Researcher: The target is a ricin B lectin domain-containing protein from Actinoplanes, possibly just one domain of it: MFSGKRQVYLLPRNSEATFALDKAGRMTLSEDFGDRALFVLTPVRDDKFWIRTAKVRSGGEALCVTVKGKSVVTAGCDTTTESQLFRFRRTGESNGKPTYTIRTGKDIYLVQDPDGKLGNTGTGVAAVQIGEGTPDIDTPFVLPDRGKATLPALD

The starting design is a 65-residue helical minibinder: SDLDALEQAVESGNYDRFDYIMQYLLSSGEYSSDILLSMGEDLIDDPEEFAEAERRLEAYKRQHQ

This is the structural model for those sequences.
């Protein structure tokens, strides 16, 4: 799931809704496990990954999941844009599948936020700062494998 | 890249070289063992071959912890 060769969902543990892009390219919580919910985890450097759109395109190119303030959006992929570079840390298992937190920078985490209380983004998803004293408010994800990626070369 | 080198080792059936690269990446601290094994699982189509690769990396990890 971390080679750039497989497509996955970003599914919060114990959730019926997955991360999926809306028509405006914002990350939302959705029960529609369609093309907008498919992502490719592409190693960029060290332990940092792009989260690229597996199927969604803009101008014929895949997009990168990007943190912008508390919002989770998409933009053109750029290896120098730190808000597009994510670390995955294993947190445990769910039904025999590993779970991960998803972080950019030092302590900015992708989280489910259905009530808007963490980020007030209106999408059910937020990027929030989580300090070492608040580990239980993060979102662990399962990353269900959904087959081979068919991404064009970007770099 | 290191991922390309792993893929080439799998394609050529050279699992001694595959193991060397996996062990190097683990020891350098570049990736955790669970991420490395997930990369290996993406590259190795045969489940039995991957299970053997997993056992070899886990044995290496135990000896060098």
């Amino acid at each position: 799931m971390f080679s750039g060769k497989r497509q996955v969902y970003l599914l919060p543990r114990n959730s019926e809704a997955t991360f999926a892009l809306d028509k405006a390219g914002r990350m939302t919580l959705s029960e529609d496990f369609g093309d907008r919910a498919l992502f490719v985890l592409t190693p960029v450097r060290d332990d940092k990954f792009w989260i690229r759109t597996a199927k969604v395109r803009s101008g014929g190119e895949a997009l990168c999941v990007t943190v912008k303030g508390k919002s989770v959006v998409t933009a053109g992929c750029d290896t120098t844009t730190e808000s597009q570079l994510f670390r995955f840390r294993r947190t445990g298992e769910s039904n025999g599948k590993p779970t991960y937190t998803i972080r950019t920078g030092k302590d900015i985490y992708l989280v489910q936020d259905p009530d808007g209380k963490l980020g007030n983004t209106g999408t059910g998803v937020a990027a929030v700062q989580i300090g070492e004293g608040t580990p239980d408010i993060d979102t662990p994800f399962v990353l269900p494998d959904r087959g081979k990626a068919t991404l064009p070369a970007l770099d | 890249s290191d991922l390309d080198a792993l893929e080439q080792a799998v394609e050529s059936g050279n699992y001694d070289r595959f193991d060397y690269i996996m062990q190097y990446l683990l020891s350098s601290g570049e990736y955790s063992s669970d991420i490395l094994l997930s990369m290996g699982e993406d590259l190795i189509d045969d489940p039995e071959e991957f299970a053997e690769a997993e056992r070899r990396l886990e044995a290496y990890k135990r000896q060098h912890q």

How does it sit?

Modeller: All structures and binding outcomes here are computed, not measured. The binder lays its third helix along the target's N-terminus. There, binder Ile35 and Met39 cover target Phe2 and Phe49, while binder Ser38 and Asp42 hydrogen-bond to the backbone of the target's first residues. Binder Asp34 reaches target Arg90 and Tyr100. In the preceding loop, binder Glu30 and Tyr31 meet target Asp46, with the tyrosine also touching Asp47 and Phe49. Binder Leu3, Glu7 and Leu43 lie beside target Ser3 and Lys5.

Researcher: Substitutions are made in the binder, and each mutant is compared with the incumbent, the best design so far. What does p.Leu37Phe do?

Modeller: Leu37, in helix 3, has no steady target contact. The mutant shows a predicted gain and becomes the incumbent. Phe37 makes no steady contact either, but binder Asp45 gains a salt bridge to target Lys148, and binder Glu30 no longer crowds the like-charged target Asp46. The benefit seems indirect, perhaps a small shift in how the binder sits.

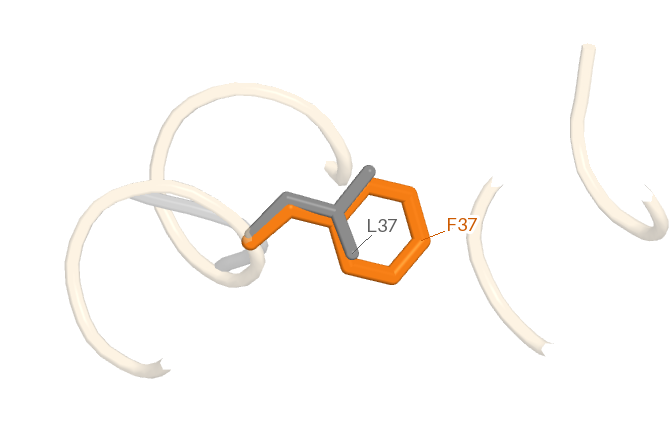
Close-up of p.Leu37Phe, with no target residue near enough to draw; in close-ups, old side chains are gray, new ones orange and target residues blue. Each close-up shows one of several predicted models, with close polar atoms joined by dashes; the description keeps to bonds found in a majority of the models.

Researcher: And p.Asp34Glu?

Modeller: Asp34, in helix 3, rests against target Arg90 and hydrogen-bonds to target Tyr100. Predicted binding is reduced. Glu34 forms a salt bridge with Arg90 but gives up the Tyr100 bond. The shorter acid probably places its carboxylate better for the tyrosine, and neither the new ion pair nor added contacts nearby compensate.

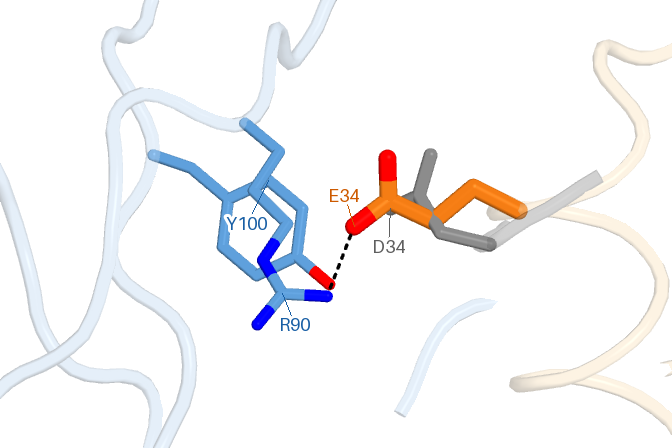
The p.Asp34Glu site with target Arg90 and Tyr100.

Researcher: What about p.Asp42Thr?

Modeller: Asp42, in helix 3, hydrogen-bonds to the backbone of target Met1, Phe2 and Ser3 and to the Ser3 side chain. It also touches target Arg6 and sits near the like-charged Asp145. The predicted loss is large, with no reliable placement of the binder. A carboxylate can accept hydrogen bonds from several backbone amides at once, which threonine's hydroxyl is unlikely to match.

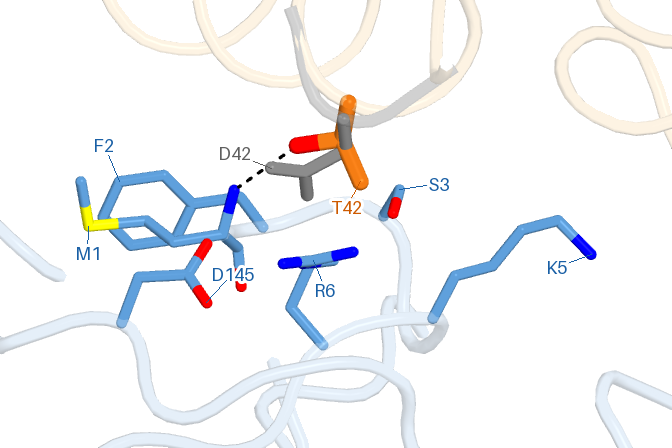
The p.Asp42Thr site with target Met1, Phe2, Ser3, Lys5, Arg6 and Asp145.

Researcher: How does p.Met39Gln fare?

Modeller: Met39, in helix 3, nestles against target Phe2, Pro43 and Phe49. The mutant comes out far behind in the prediction, and its docking is uncertain. Glutamine is similar in length, but burying a polar amide against these nonpolar rings probably costs hydrogen bonds to water without replacing them.

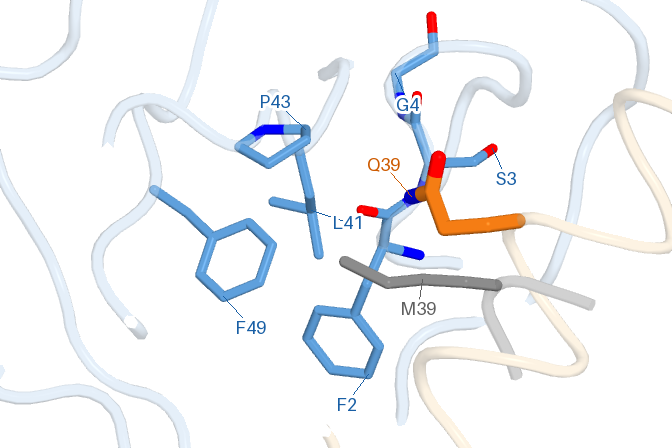
The p.Met39Gln mutant laid onto the incumbent's pose, near target Phe2, Pro43 and Phe49.

Researcher: Take p.Glu30Asp + p.Tyr31Phe + p.Asp42Leu + p.Leu43Met.

Modeller: Glu30 grazes target Asp46 and Asp47, and Tyr31 lies against target Asp47 and Phe49. Asp42 holds the target's N-terminal backbone, and Leu43 touches target Lys5. The combination is predicted to be severely damaging, leaving no trustworthy pose. Leucine's side chain cannot form the hydrogen bonds of Asp42, which makes it a suspect, but the substitutions cannot be separated here.

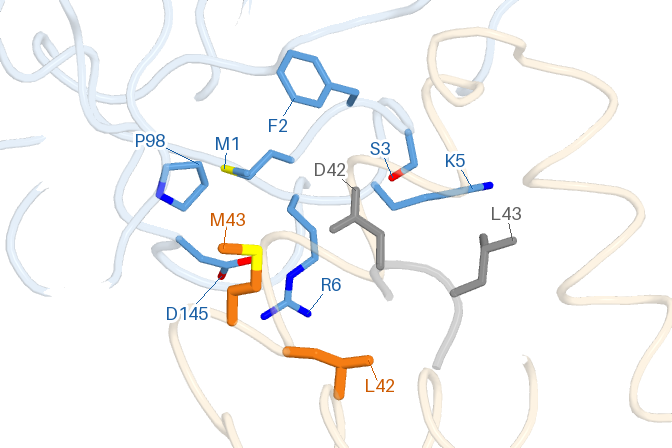
The p.Asp42Leu + p.Leu43Met sites laid onto the incumbent's pose, with target Met1, Phe2, Ser3, Lys5 and Arg6.

Researcher: And p.Leu3Val + p.Glu7Arg + p.Glu30Asp + p.Asp45Tyr?

Modeller: In helix 1, Leu3 touches target Ser3 and Glu7 forms a salt bridge with target Lys5. In the loops, Glu30 brushes target Asp46 and Asp47, and Asp45 pairs with target Lys148. This set is expected to reduce affinity greatly, and no dependable complex emerges. Removing both acidic partners of the lysines, and putting a positive charge near Lys5, could explain it, though no single substitution can be blamed.

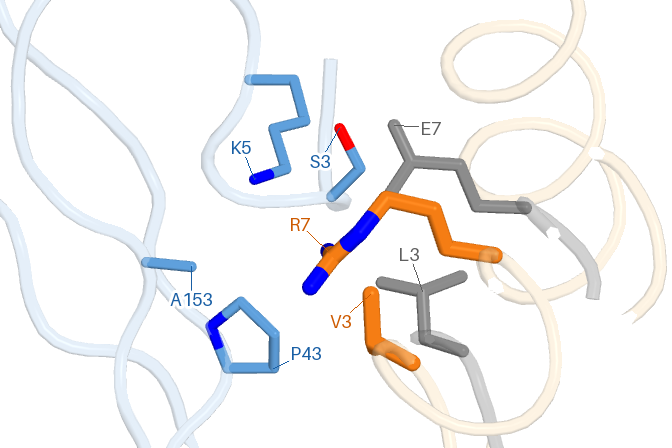
The p.Leu3Val + p.Glu7Arg sites with target Ser3, Lys5, Pro43 and Ala153.

Researcher: What happens with p.Asp42Glu?

Modeller: Again the starting point is the aspartate bonded to target Met1, Phe2 and Ser3. Predicted binding is sharply reduced, and the binder finds no convincing position. The charge is retained, so the extra methylene presumably carries the carboxylate out of register with the backbone. Together with the threonine result, this suggests the site needs both the acid and its exact reach.

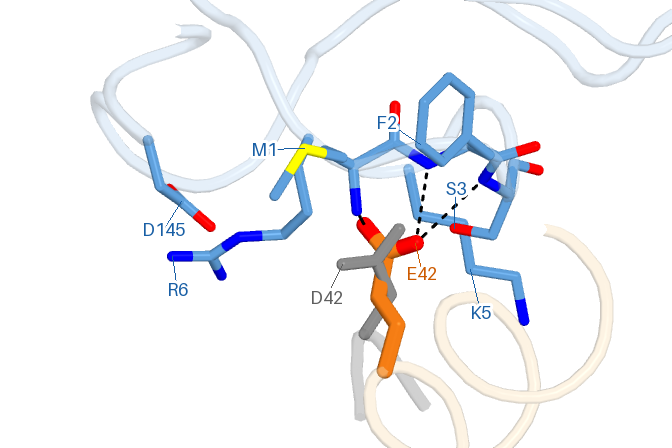
The p.Asp42Glu site with target Met1, Phe2, Ser3, Lys5, Arg6 and Asp145.

Researcher: How about p.Asp34Ser?

Modeller: This replaces the aspartate that contacts target Arg90 and Tyr100. The result is a predicted loss. Ser34 only skims Arg90 and makes no bond to Tyr100. Both the longer glutamate and the smaller serine lose that hydrogen bond, which points to it as aspartate's likely advantage.

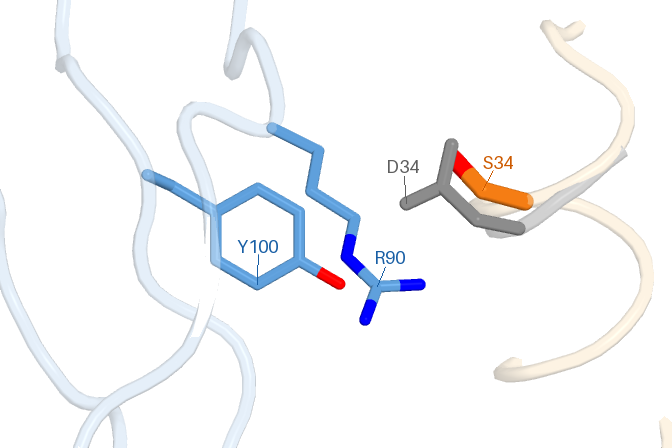
The p.Asp34Ser site with target Arg90 and Tyr100.

Researcher: What does p.Glu7Tyr do?

Modeller: Glu7 supplies the salt bridge to target Lys5. The mutant comes out behind in the prediction. Tyr7 leans against Lys5 and hydrogen-bonds to the backbone of target Ser3, but the ion pair is gone. Binder Asp45 also loses target Lys148, and binder Glu30 again nears target Asp46. The new contacts apparently do not repay these electrostatic costs.

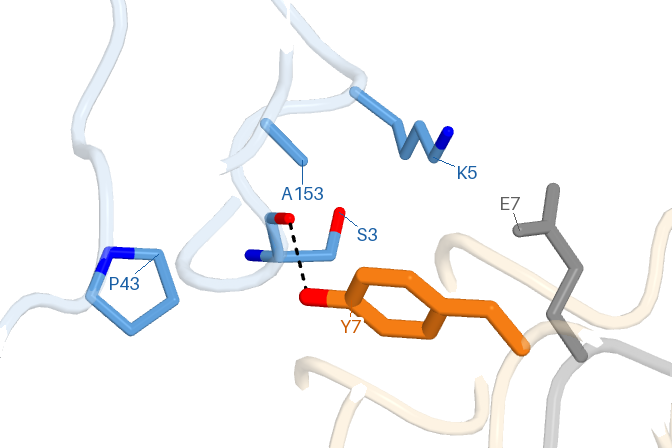
The p.Glu7Tyr site with target Ser3, Lys5, Pro43 and Ala153.

Researcher: And p.Glu7Tyr + p.Glu30Asp + p.Ile35Asp + p.Ser38Glu?

Modeller: Glu7 pairs with target Lys5, and Glu30 lightly touches target Asp46 and Asp47. In helix 3, Ile35 contacts target Phe2, and Ser38 hydrogen-bonds to the backbone of target Met1. The prediction shows a heavy loss, with the binding mode unresolved. Tyr7 alone does less harm, so the others probably contribute. New charges beside the nonpolar Phe2 are a plausible cause, though not an isolated one.

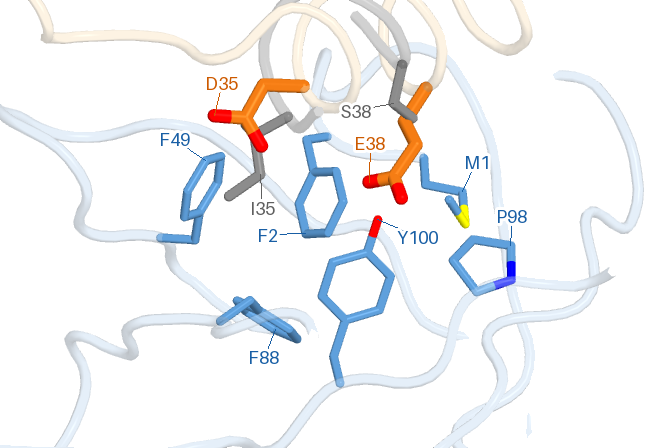
The p.Ile35Asp + p.Ser38Glu sites laid onto the incumbent's pose, with target Met1, Phe2, Phe49, Phe88 and Tyr100.

Researcher: What about p.Glu7Trp?

Modeller: Here too the old residue is the acid paired with target Lys5. The substitution is predicted to be highly damaging, and no credible pose remains. Like tyrosine, tryptophan cannot form the salt bridge, and its bulkier ring may be harder to accommodate.

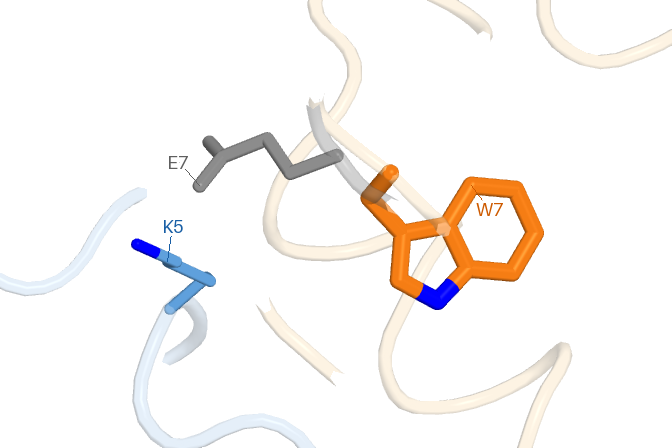
The p.Glu7Trp mutant laid onto the incumbent's pose, beside target Lys5.

Researcher: How does p.Tyr31Gln fare?

Modeller: Tyr31, in the loop before helix 3, rests against target Asp47 and Phe49. The mutant falls far behind in the prediction, without a well-defined complex. A flexible, polar glutamine probably cannot replace the broad ring surface presented to Phe49.

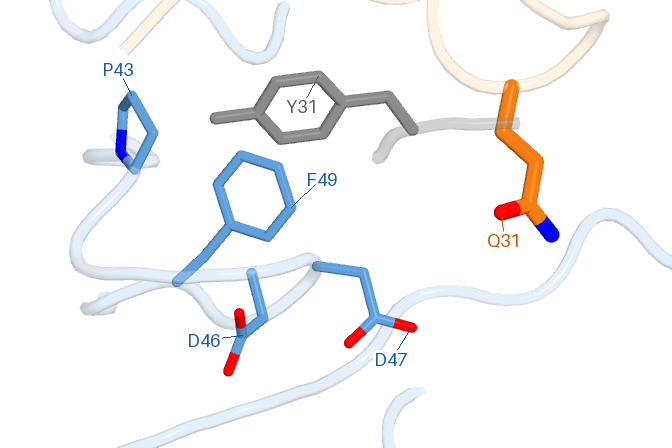
The p.Tyr31Gln mutant laid onto the incumbent's pose, with target Pro43, Asp46, Asp47 and Phe49.

Researcher: And p.Leu3Ser?

Modeller: Binder Leu3 touches target Ser3. The change is expected to reduce affinity. The new serine keeps that contact and adds a hydrogen bond to the same residue's backbone, while binder Asp4 gains a salt bridge to target Lys5. However, binder Leu43 loses target Lys5 and binder Asp45 loses target Lys148. Leucine's bulk may help seat this end of the binder.

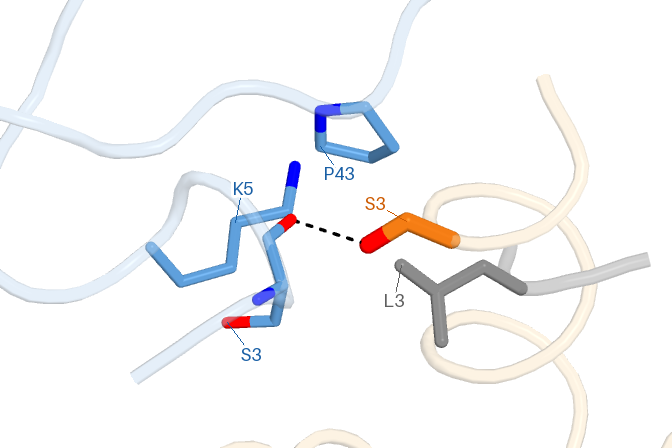
The p.Leu3Ser site with target Ser3, Lys5 and Pro43.

Researcher: What happens with p.Glu30Gln?

Modeller: Glu30 makes only glancing contact with target Asp46 and Asp47. Predicted binding is improved, and this mutant becomes the incumbent. Gln30 settles against Asp46 and hydrogen-bonds to its backbone. The amide keeps glutamate's reach, sheds the negative charge and can donate a hydrogen bond, which likely suits this acidic loop.

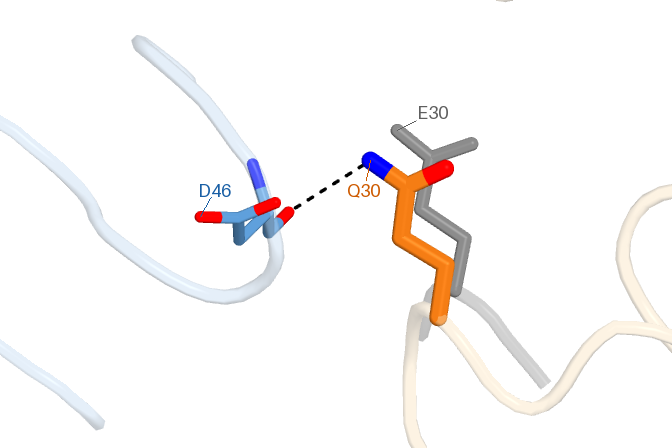
The p.Glu30Gln site with target Asp46.

Researcher: How about p.Glu54Lys?

Modeller: Glu54, in helix 4, has no steady contact with the target. The mutant shows a large predicted loss. Lys54 has no steady contact either, but binder Asp45 loses salt bridges to target Arg6 and Lys148. Reversing the charge might weaken attraction to those basic residues or disturb the Asp45 loop, though direct contacts do not explain it.

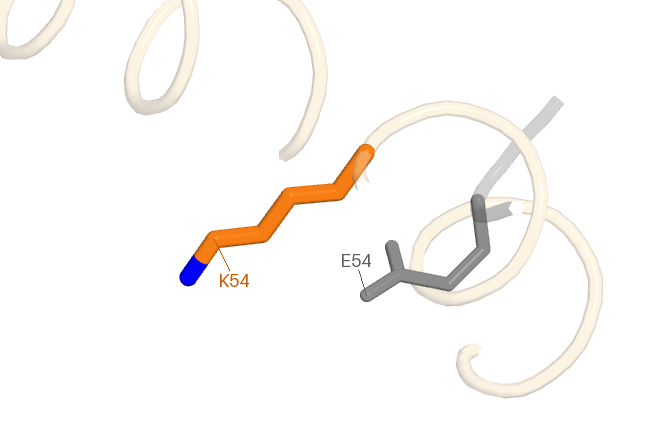
The p.Glu54Lys site, with the incumbent laid onto the mutant's pose and no target residue near enough to draw.

Researcher: Take p.Gly13Lys + p.Arg17Glu + p.Ser33Asn + p.Leu43Tyr.

Modeller: Gly13 in a loop, Arg17 in helix 2 and Ser33 in helix 3 have no steady target contacts, while Leu43 touches target Lys5. The combination is predicted to be advantageous, and the whole set is carried forward. Tyr43 spans target Ser3 and Lys5, and binder Leu3 shifts from target Ser3 to Pro43. The other new residues stay clear of the target. The ring's wider coverage may help, but it cannot be credited on its own.

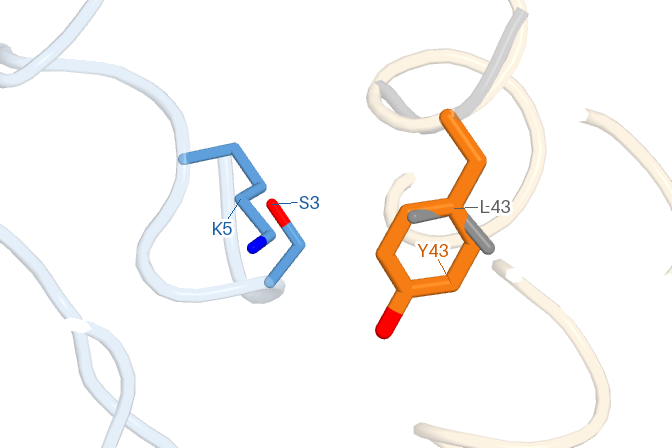
The p.Leu43Tyr site with target Ser3 and Lys5.

Researcher: And p.Arg55Lys?

Modeller: Arg55, in helix 4, has no lasting target contact. Predicted binding is essentially unchanged, so the incumbent stays. Lys55 also remains off the interface and keeps the positive charge, which probably explains the tolerance.

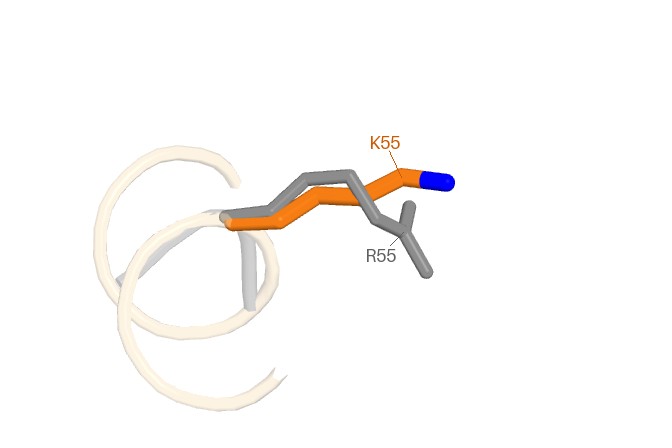
The p.Arg55Lys site, with no target residue near enough to draw.

Researcher: What does p.Tyr31Phe do?

Modeller: Tyr31 still lies against target Asp47 and Phe49. The mutant comes out behind in the prediction. Phe31 touches the same residues, so the contacts do not explain the loss. The milder outcome than with glutamine suggests that the ring does much of the work, with the hydroxyl adding something beside the polar loop.

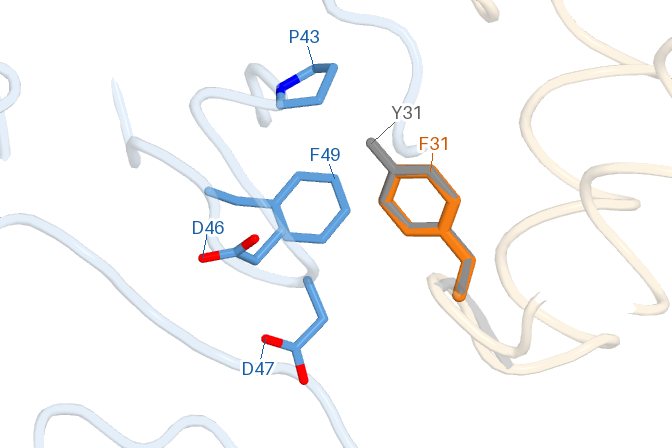
The p.Tyr31Phe site with target Pro43, Asp46, Asp47 and Phe49.

Researcher: Which design is best overall?

Modeller: It carries p.Gly13Lys + p.Arg17Glu + p.Glu30Gln + p.Ser33Asn + p.Leu37Phe + p.Leu43Tyr, and it comes out far ahead of the start in the prediction, with a confidently modelled interface. Its sequence is: SDLDALEQAVESKNYDEFDYIMQYLLSSGQYSNDILFSMGEDYIDDPEEFAEAERRLEAYKRQHQ

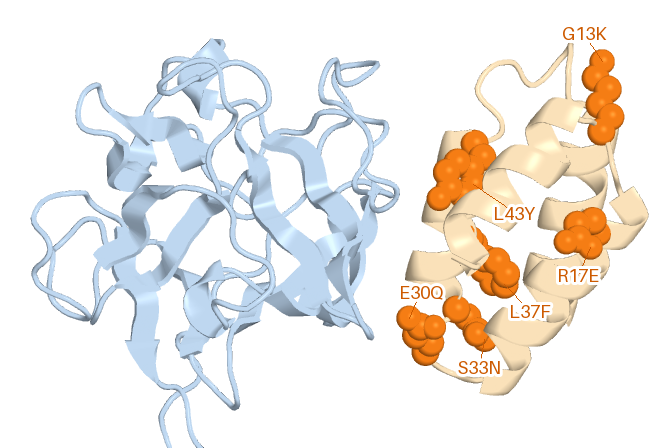
The final complex, with the target pale blue, the binder pale orange and side chains that differ from the start as orange spheres.

Researcher: What does this target want from a binder?

Modeller: The predictions favor aspartate at binder position 42, fitted to the target's N-terminal backbone, and nonpolar Met39 against target Phe2, Pro43 and Phe49. Binder Ile35 and Ser38 flank Phe2, though neither is tested alone. Binder position 34 prefers aspartate for target Tyr100 and Arg90, position 31 tyrosine for target Asp47 and Phe49, and position 30 neutral glutamine for target Asp46.

At the edges, they favor binder Glu7 facing target Lys5, leucine at position 3, and designs that keep binder Asp45 paired with target Lys148. Binder Phe37 appears to help indirectly, while Tyr43 is supported only as part of a group.

They argue against polar side chains on the target's aromatic patch, lengthening the acids at binder positions 34 and 42, aromatic rings at position 7, and reversing the charge at position 54.